The target is a nickel-type superoxide dismutase maturation protease from Synechococcales, or possibly one domain of it: MLLFCGRHQLLRIDGASMAPTLKAGDRVLITRHRMPAPGDVVVTWHPTASGRRLIKRLITIDASGLWIEGDNPDASTDSRQLGALPLNLLIGVVVARV

The starting design is a 79-residue minibinder: MSEEEEEAIFERGLETMNEQQDDILDEVRRRHPGVRLDPDEVFVRSAHRLRREMRGQELSAEEIRAIRLDVIREIMAEQ

Backbone model:
Amino acid sequence: MLLFCGRHQLLRIDGASMAPTLKAGDRVLITRHRMPAPGDVVVTWHPTASGRRLIKRLITIDASGLWIEGDNPDASTDSRQLGALPLNLLIGVVVARV
Amino acid sequence: MSEEEEEAIFERGLETMNEQQDDILDEVRRRHPGVRLDPDEVFVRSAHRLRREMRGQELSAEEIRAIRLDVIREIMAEQ
């Protein structure tokens, strides 16, 4: 069996936190090989719910971590409740909807 | 075919593209020293084209490679 080490990953959106920018059922491509910048949509691991992923907009990134916020505040649990996320929770940056 | 089956075919095509990417880019850079190719741009444009061309059918690794090379040629022509 070949080991797969891909630069890109397909993800399906399953929540409303990024509406209307991204809606449930949308598919996005992410890259792990691009440094995120404020304004990017990023995917991270949830800091306390093992195996759960978050997709949010990066507001700031610095030594304190990733400050992320959903585009739909009424449906988003994000850094406003969770604080900055450790940088090692970053999975990747959304580069396209497909 | 079902929406799930079409998505699975597309996902397999993207996995094939990931497996091919470094080899294809390295070969193009050898043939065209100094060419600037952004792997994210090549991948994204190829993914959109793959979705359009598959039309619910699984493409072979050779067909997917051809899509990638066509995208690269288009990018190079734009420079």
């Amino acid at each position: 069996m070949l080991l797969f080490c891909g630069r890109h990953q397909l993800l399906r959106i399953d929540g409303a936190s990024m509406a209307p920018t991204l809606k449930a059922g949308d598919r996005v491509l992410i890259t792990r090989h691009r440094m995120p910048a404020p304004g990017d949509v990023v995917v991270t691991w949830h800091p306390t719910a093992s195996g759960r992923r978050l997709i949010k907009r990066l507001i700031t990134i610095d030594a304190s971590g990733l400050w992320i916020e959903g585009d739909n505040p009424d449906a988003s649990t994000d850094s406003r409740q969770l604080g900055a996320l450790p940088l090692n929770l970053l999975i990747g940056v959304v580069v396209a909807r497909v | 075919m079902s929406e799930e089956e079409e998505e699975a075919i597309f996902e397999r095509g993207l996995e094939t593209m990931n497996e091919q990417q470094d080899d294809i880019l390295d070969e193009v850079r050898r043939r065209h020293p100094g060419v600037r190719l952004d792997p994210d741009e090549v991948f994204v444009r190829s993914a959109h084209r793959l979705r359009r061309e598959m039309r619910g059918q699984e493409l072979s690794a050779e067909e997917i490679r051809a899509i990638r090379l066509d995208v690269i040629r288009e990018i190079m022509a734009e420079q």

The site lies mostly on the target's strands, where hydrophobic L10, L29, V95, A96 and V98 mix with H8, T31 and several arginines, including R7, R12, R27 and R34. The binder meets it with its first two helices. All structures and binding effects here are computed, not measured. Each variant is compared with the template, the best design so far.

When E to R at position 11 and N to R at position 18 are applied, predicted binding weakens sharply. In the template's first helix, E11 rests on target L10, while N18 touches target G6 and hydrogen-bonds to the backbone of H8. The variant has no reliable pose, perhaps because added positive charge suits an arginine-rich site poorly.

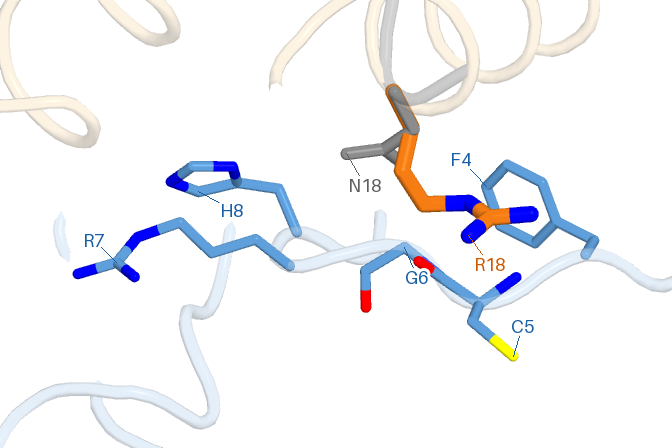
N to R at position 18, overlaid on the template's pose, with the old side chain gray, the new one orange and target residues, including G6, R7 and H8, blue. The close-ups each come from a single predicted structure, whose polar contacts are dashed; a bond that most other predictions lack is treated as absent in the text.

For D to S at position 40, A to W at 47 and R to W at 51, the predicted binding outlook is strongly negative. On the second helix, D40 hydrogen-bonds to target H8 and T31 and forms a salt bridge with R34. Serine drops that charge, and the tryptophans may crowd the area around target V98.

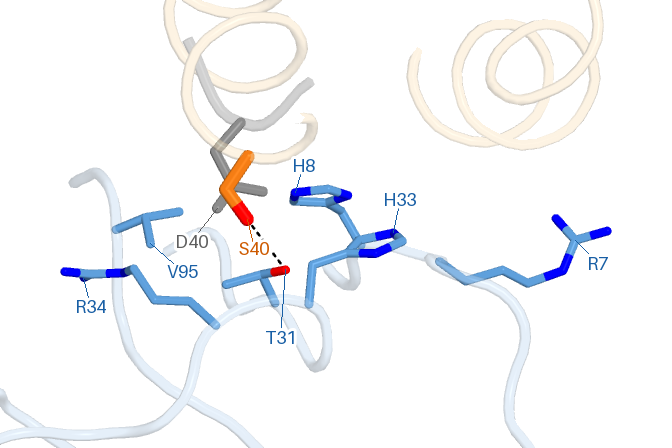
D to S at position 40, near target H8, T31 and R34.

Bearing E to K at position 19 and D to A at 40, the binder is expected to bind much less strongly. Binder E19 only grazes target F4, so the loss of D40's polar bonds is the likelier cause, though no dependable pose confirms it.

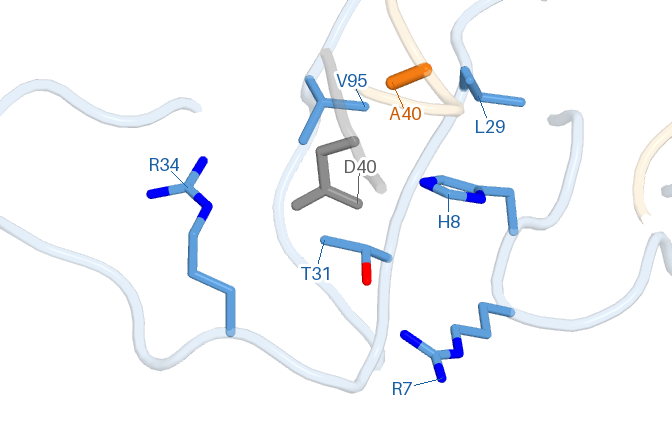
D to A at position 40, near target H8, T31 and R34.

F to L at position 43 leaves the binder's modelled hold looser. The template's ring lies against target H8 and L29. Leucine is also hydrophobic, but it is smaller and lacks a flat face, so it probably covers them less well.

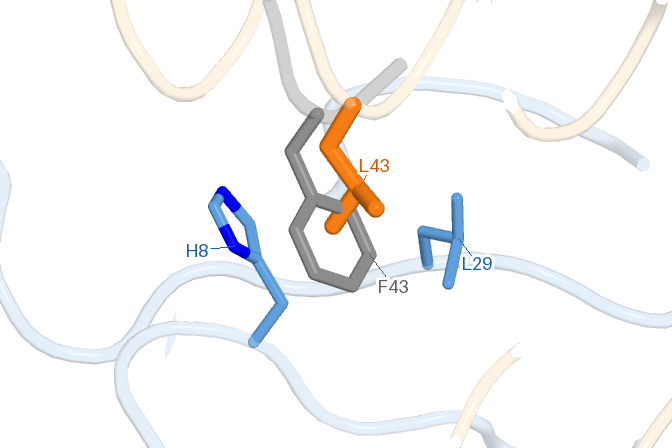
F to L at position 43, beside target H8 and L29.

The variant with L to A at position 14, N to Y at 18 and P to E at 39 is predicted to be a far weaker binder. The original residues contact target L10, G6 and H8, and R7, respectively. With three contact points changed and no trustworthy pose, the loss cannot be pinned on one.

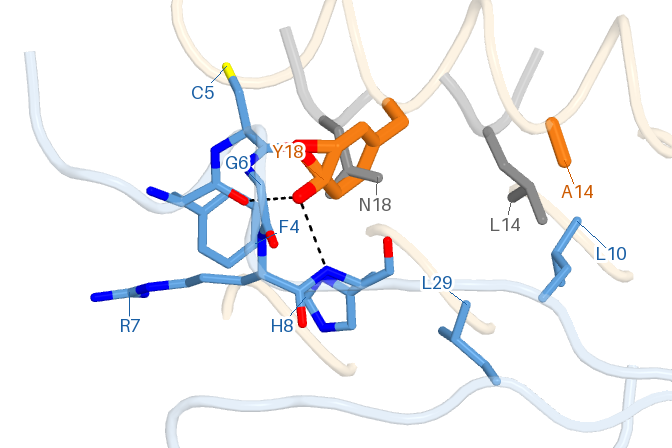
N to Y at position 18 and L to A at 14, with target G6, H8, L10 and L29.

As a result of Q to T at position 21, D to I at 40 and A to Y at 47, much predicted affinity is lost. Binder Q21 and A47 hardly reach the target. Isoleucine cannot make D40's polar bonds, and tyrosine may be too bulky at 47.

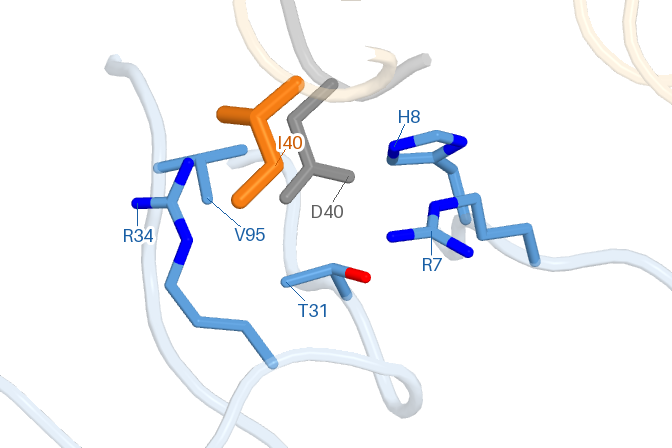
D to I at position 40, overlaid on the template's pose near target H8, T31 and R34.

When F to E at position 10, E to K at 19 and D to E at 40 are applied, binding is expected to weaken greatly. Binder F10 covers target L10 and V98, a hydrophobic patch unlikely to welcome a carboxylate. Glutamate at 40 keeps the charge with a longer reach, but its own effect is hidden in the combination.

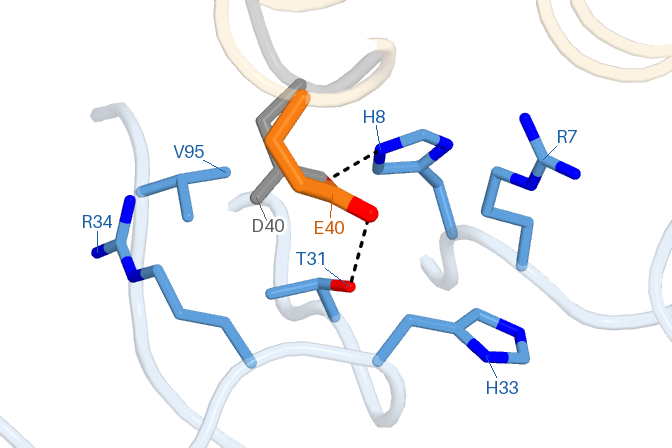
D to E at position 40, near target H8, T31 and R34.

For L to I at position 14, the computed binding outlook is positive. The side chain's contact shifts from target L10 to L29, while binder D40 loses some packing on target R34. Branching closer to the backbone may fit this hydrophobic patch better. This variant becomes the template.

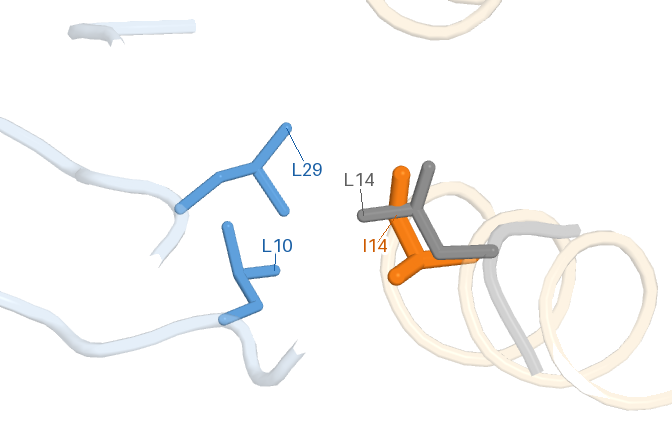
L to I at position 14, beside target L10 and L29.

Bearing H to R at position 48 and R to Q at 68, the binder is predicted to bind more strongly. Position 48 keeps its hydrogen bond to the backbone of target R97 but leaves V98, and position 68, on the third helix, has no lasting target contact. Binder N18 also loses a bond to the backbone of target R7, so the contacts do not explain the gain. Both mutations are carried forward.

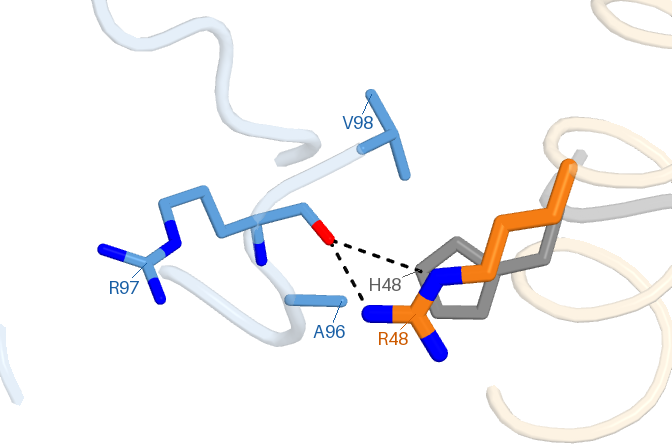
H to R at position 48, beside target A96, R97 and V98.

I to V at position 14 with D to Q at 40 leaves the modelled hold looser. The shorter valine only brushes target L29. Glutamine still touches target V95 but gives up the hydrogen bond to H8 and the salt bridge to R34. Either loss could matter.

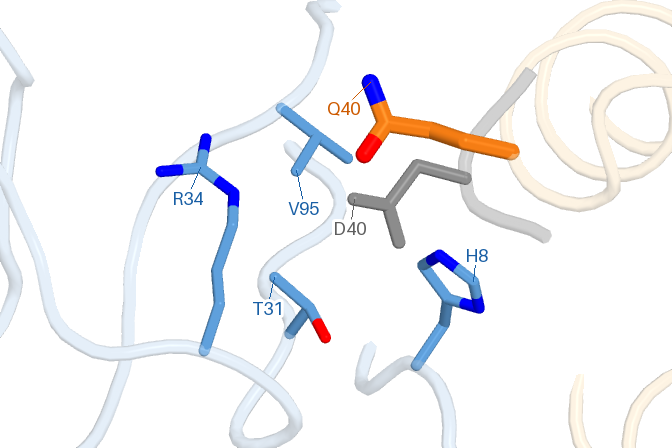
D to Q at position 40, with target H8, T31, R34 and V95.

The variant with E to Y at position 3 and D to S at 40 is a weaker predicted binder than the template. Tyrosine gains a hydrogen bond and packing with target R12, and serine keeps the bond to target H8. The salt bridge to target R34 disappears, however, and binder V44 slips off target V95, which may outweigh the gains.

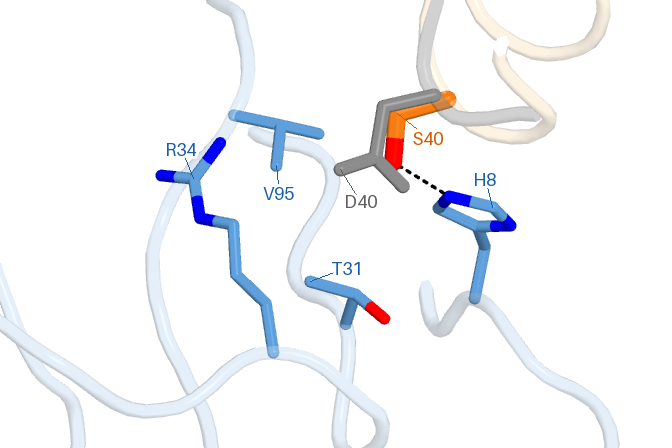
D to S at position 40, with target H8, T31, R34 and V95.

As a result of F to Y at position 43, computed affinity falls steeply. Tyrosine keeps the contacts with target H8 and L29, adds V95 and hydrogen-bonds to the backbone of Q9. Those contacts do not account for the drop. One possibility is that burying the hydroxyl costs more than its new bond repays.

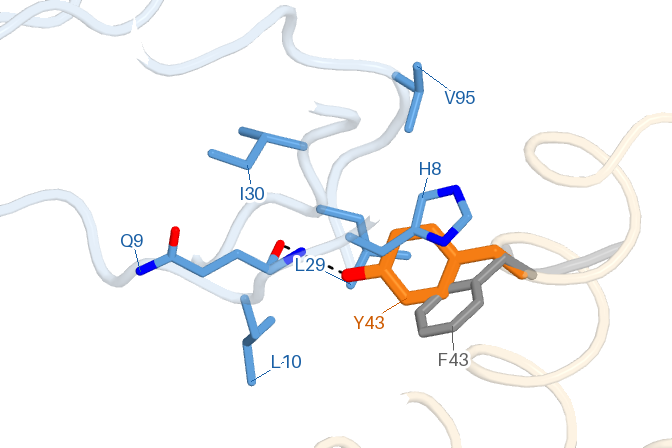
F to Y at position 43, among target H8, Q9, L29 and V95.

When F to I at position 10 and E to I at 11 are applied, predicted binding weakens sharply. Isoleucine at 10 loses the ring's packing on target L10 and V98, while position 11 skims target L10 as before. Binder R51 gains contacts with target V98, apparently too little to compensate.

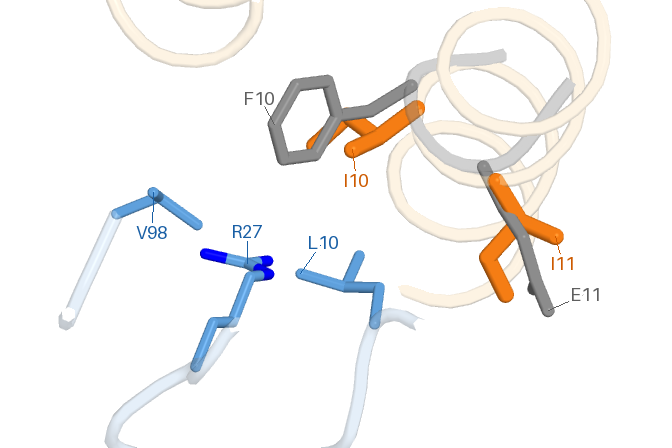
F to I at position 10 and E to I at 11, near target L10, R27 and V98.

For F to L at position 10, D to N at 40 and F to I at 43, the modelled binding outlook is strongly negative. Each position keeps only part of its role: 10 loses target V98, 43 loses target L29, and 40 retains just its hydrogen bond to target H8. Binder E7 also loses its salt bridge to target R27.

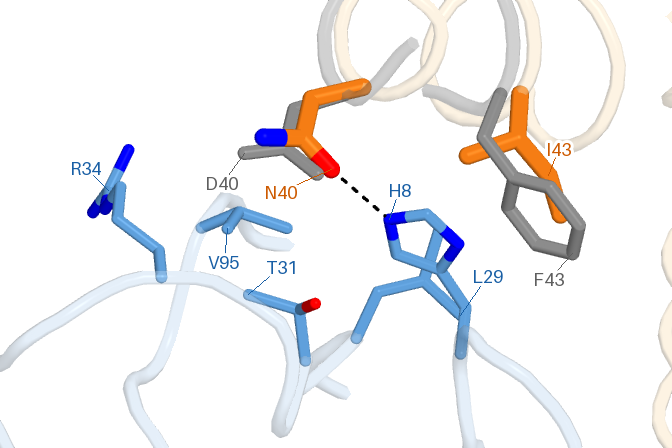
D to N at position 40 and F to I at 43, with target H8, L29 and R34.

Bearing F to Y at position 10, N to Y at 18 and Q to K at 21, the binder is expected to bind far less strongly. No reliable pose emerges. Plausibly, a bulky ring at 18 cannot reproduce asparagine's bond to the backbone of target H8, though the new hydroxyl at 10 or charge at 21 could also hurt.

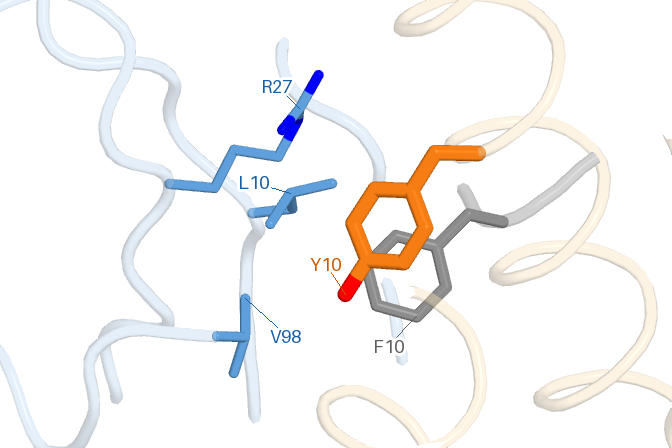
F to Y at position 10, near target L10, R27 and V98.

E to Q at position 11, V to A at 35 and P to D at 39 together leave the predicted hold tighter. Where glutamate only skimmed target L10, glutamine sits against it and hydrogen-bonds to its backbone. Position 39 eases away from target R7, which gains contacts with binder N18 and D22. Loop position 35 has no steady contact either way. No mutation can be credited alone, and all three enter the template.

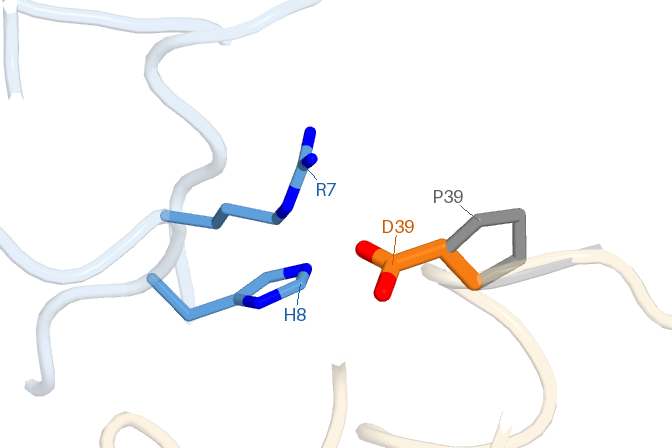
P to D at position 39, beside target R7 and H8.

The variant with Q to I at position 11 and D to Y at 39 is computed to be a weaker binder. Tyrosine settles against target R7 and H8, but isoleucine cannot keep the bond to the backbone of target L10. Binder I14 and D22 also lose packing on target L10 and R7, respectively, so the exchange seems a poor one.

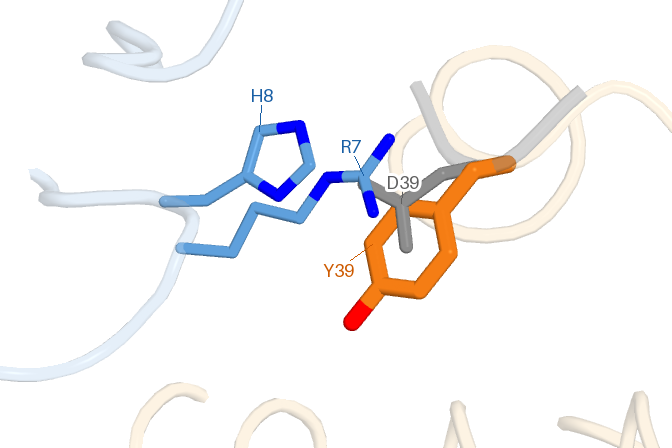
D to Y at position 39, beside target R7 and H8.

As a result of D to E at position 22, R to H at 48 and A to Q at 66, predicted affinity is lost. Glutamate fails to keep D22's salt bridge to target R7, a plausible cause. Histidine matches arginine's contacts with target R97 and V98, although it partly reverses an earlier favorable pair of mutations. Position 66 makes no lasting contact.

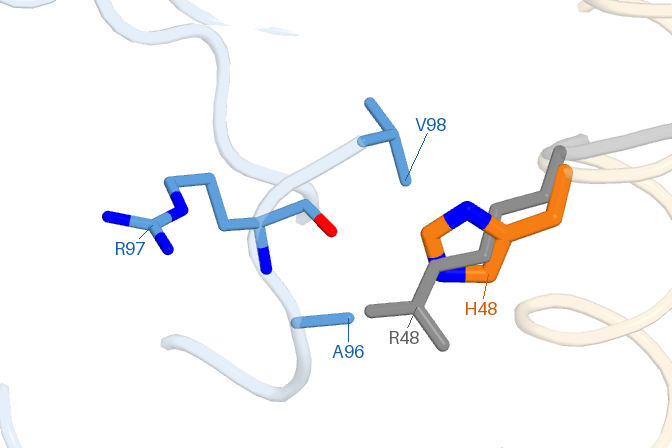
R to H at position 48, beside target A96, R97 and V98.

The best design carries Q11, I14, A35, D39, R48 and Q68, and is predicted to bind far better than the start, with a confidently modelled interface: MSEEEEEAIFQRGIETMNEQQDDILDEVRRRHPGARLDDDEVFVRSARRLRREMRGQELSAEEIRAIQLDVIREIMAEQ

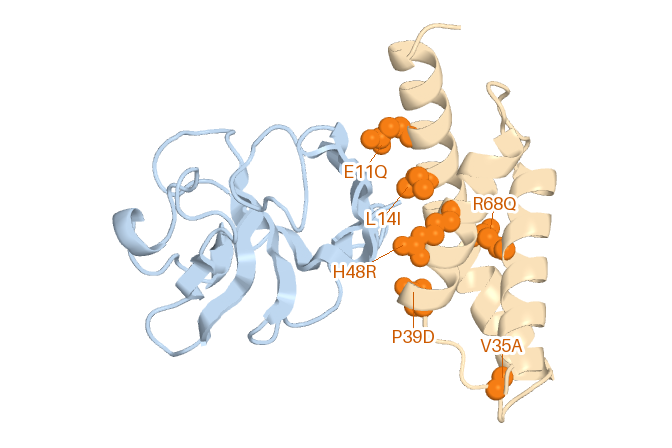
The final complex, with the target pale blue, the binder pale orange and side chains that differ from the start as orange spheres.

The predictions favor a binder with a closely fitted hydrophobic center: phenylalanine at 10 over target L10 and V98, isoleucine at 14 against target L10 and L29, and phenylalanine at 43 on target H8 and L29. Around it, they favor side chains that hydrogen-bond to the target's backbone, namely Q11, N18 and R48. Acidic binder residues meet the target's arginines, with E3 and E7 pairing with R12, E7 also with R27, D22 with R7 and D40 with R34.

The clearest things to avoid are leucine and tyrosine at binder position 43, each of which lowers predicted binding alone. Every variant that replaces F10, N18, D22 or D40 also fares worse, though always with other mutations present. Extra contacts alone are a poor guide here, where the size and polarity of each side chain appear to matter more.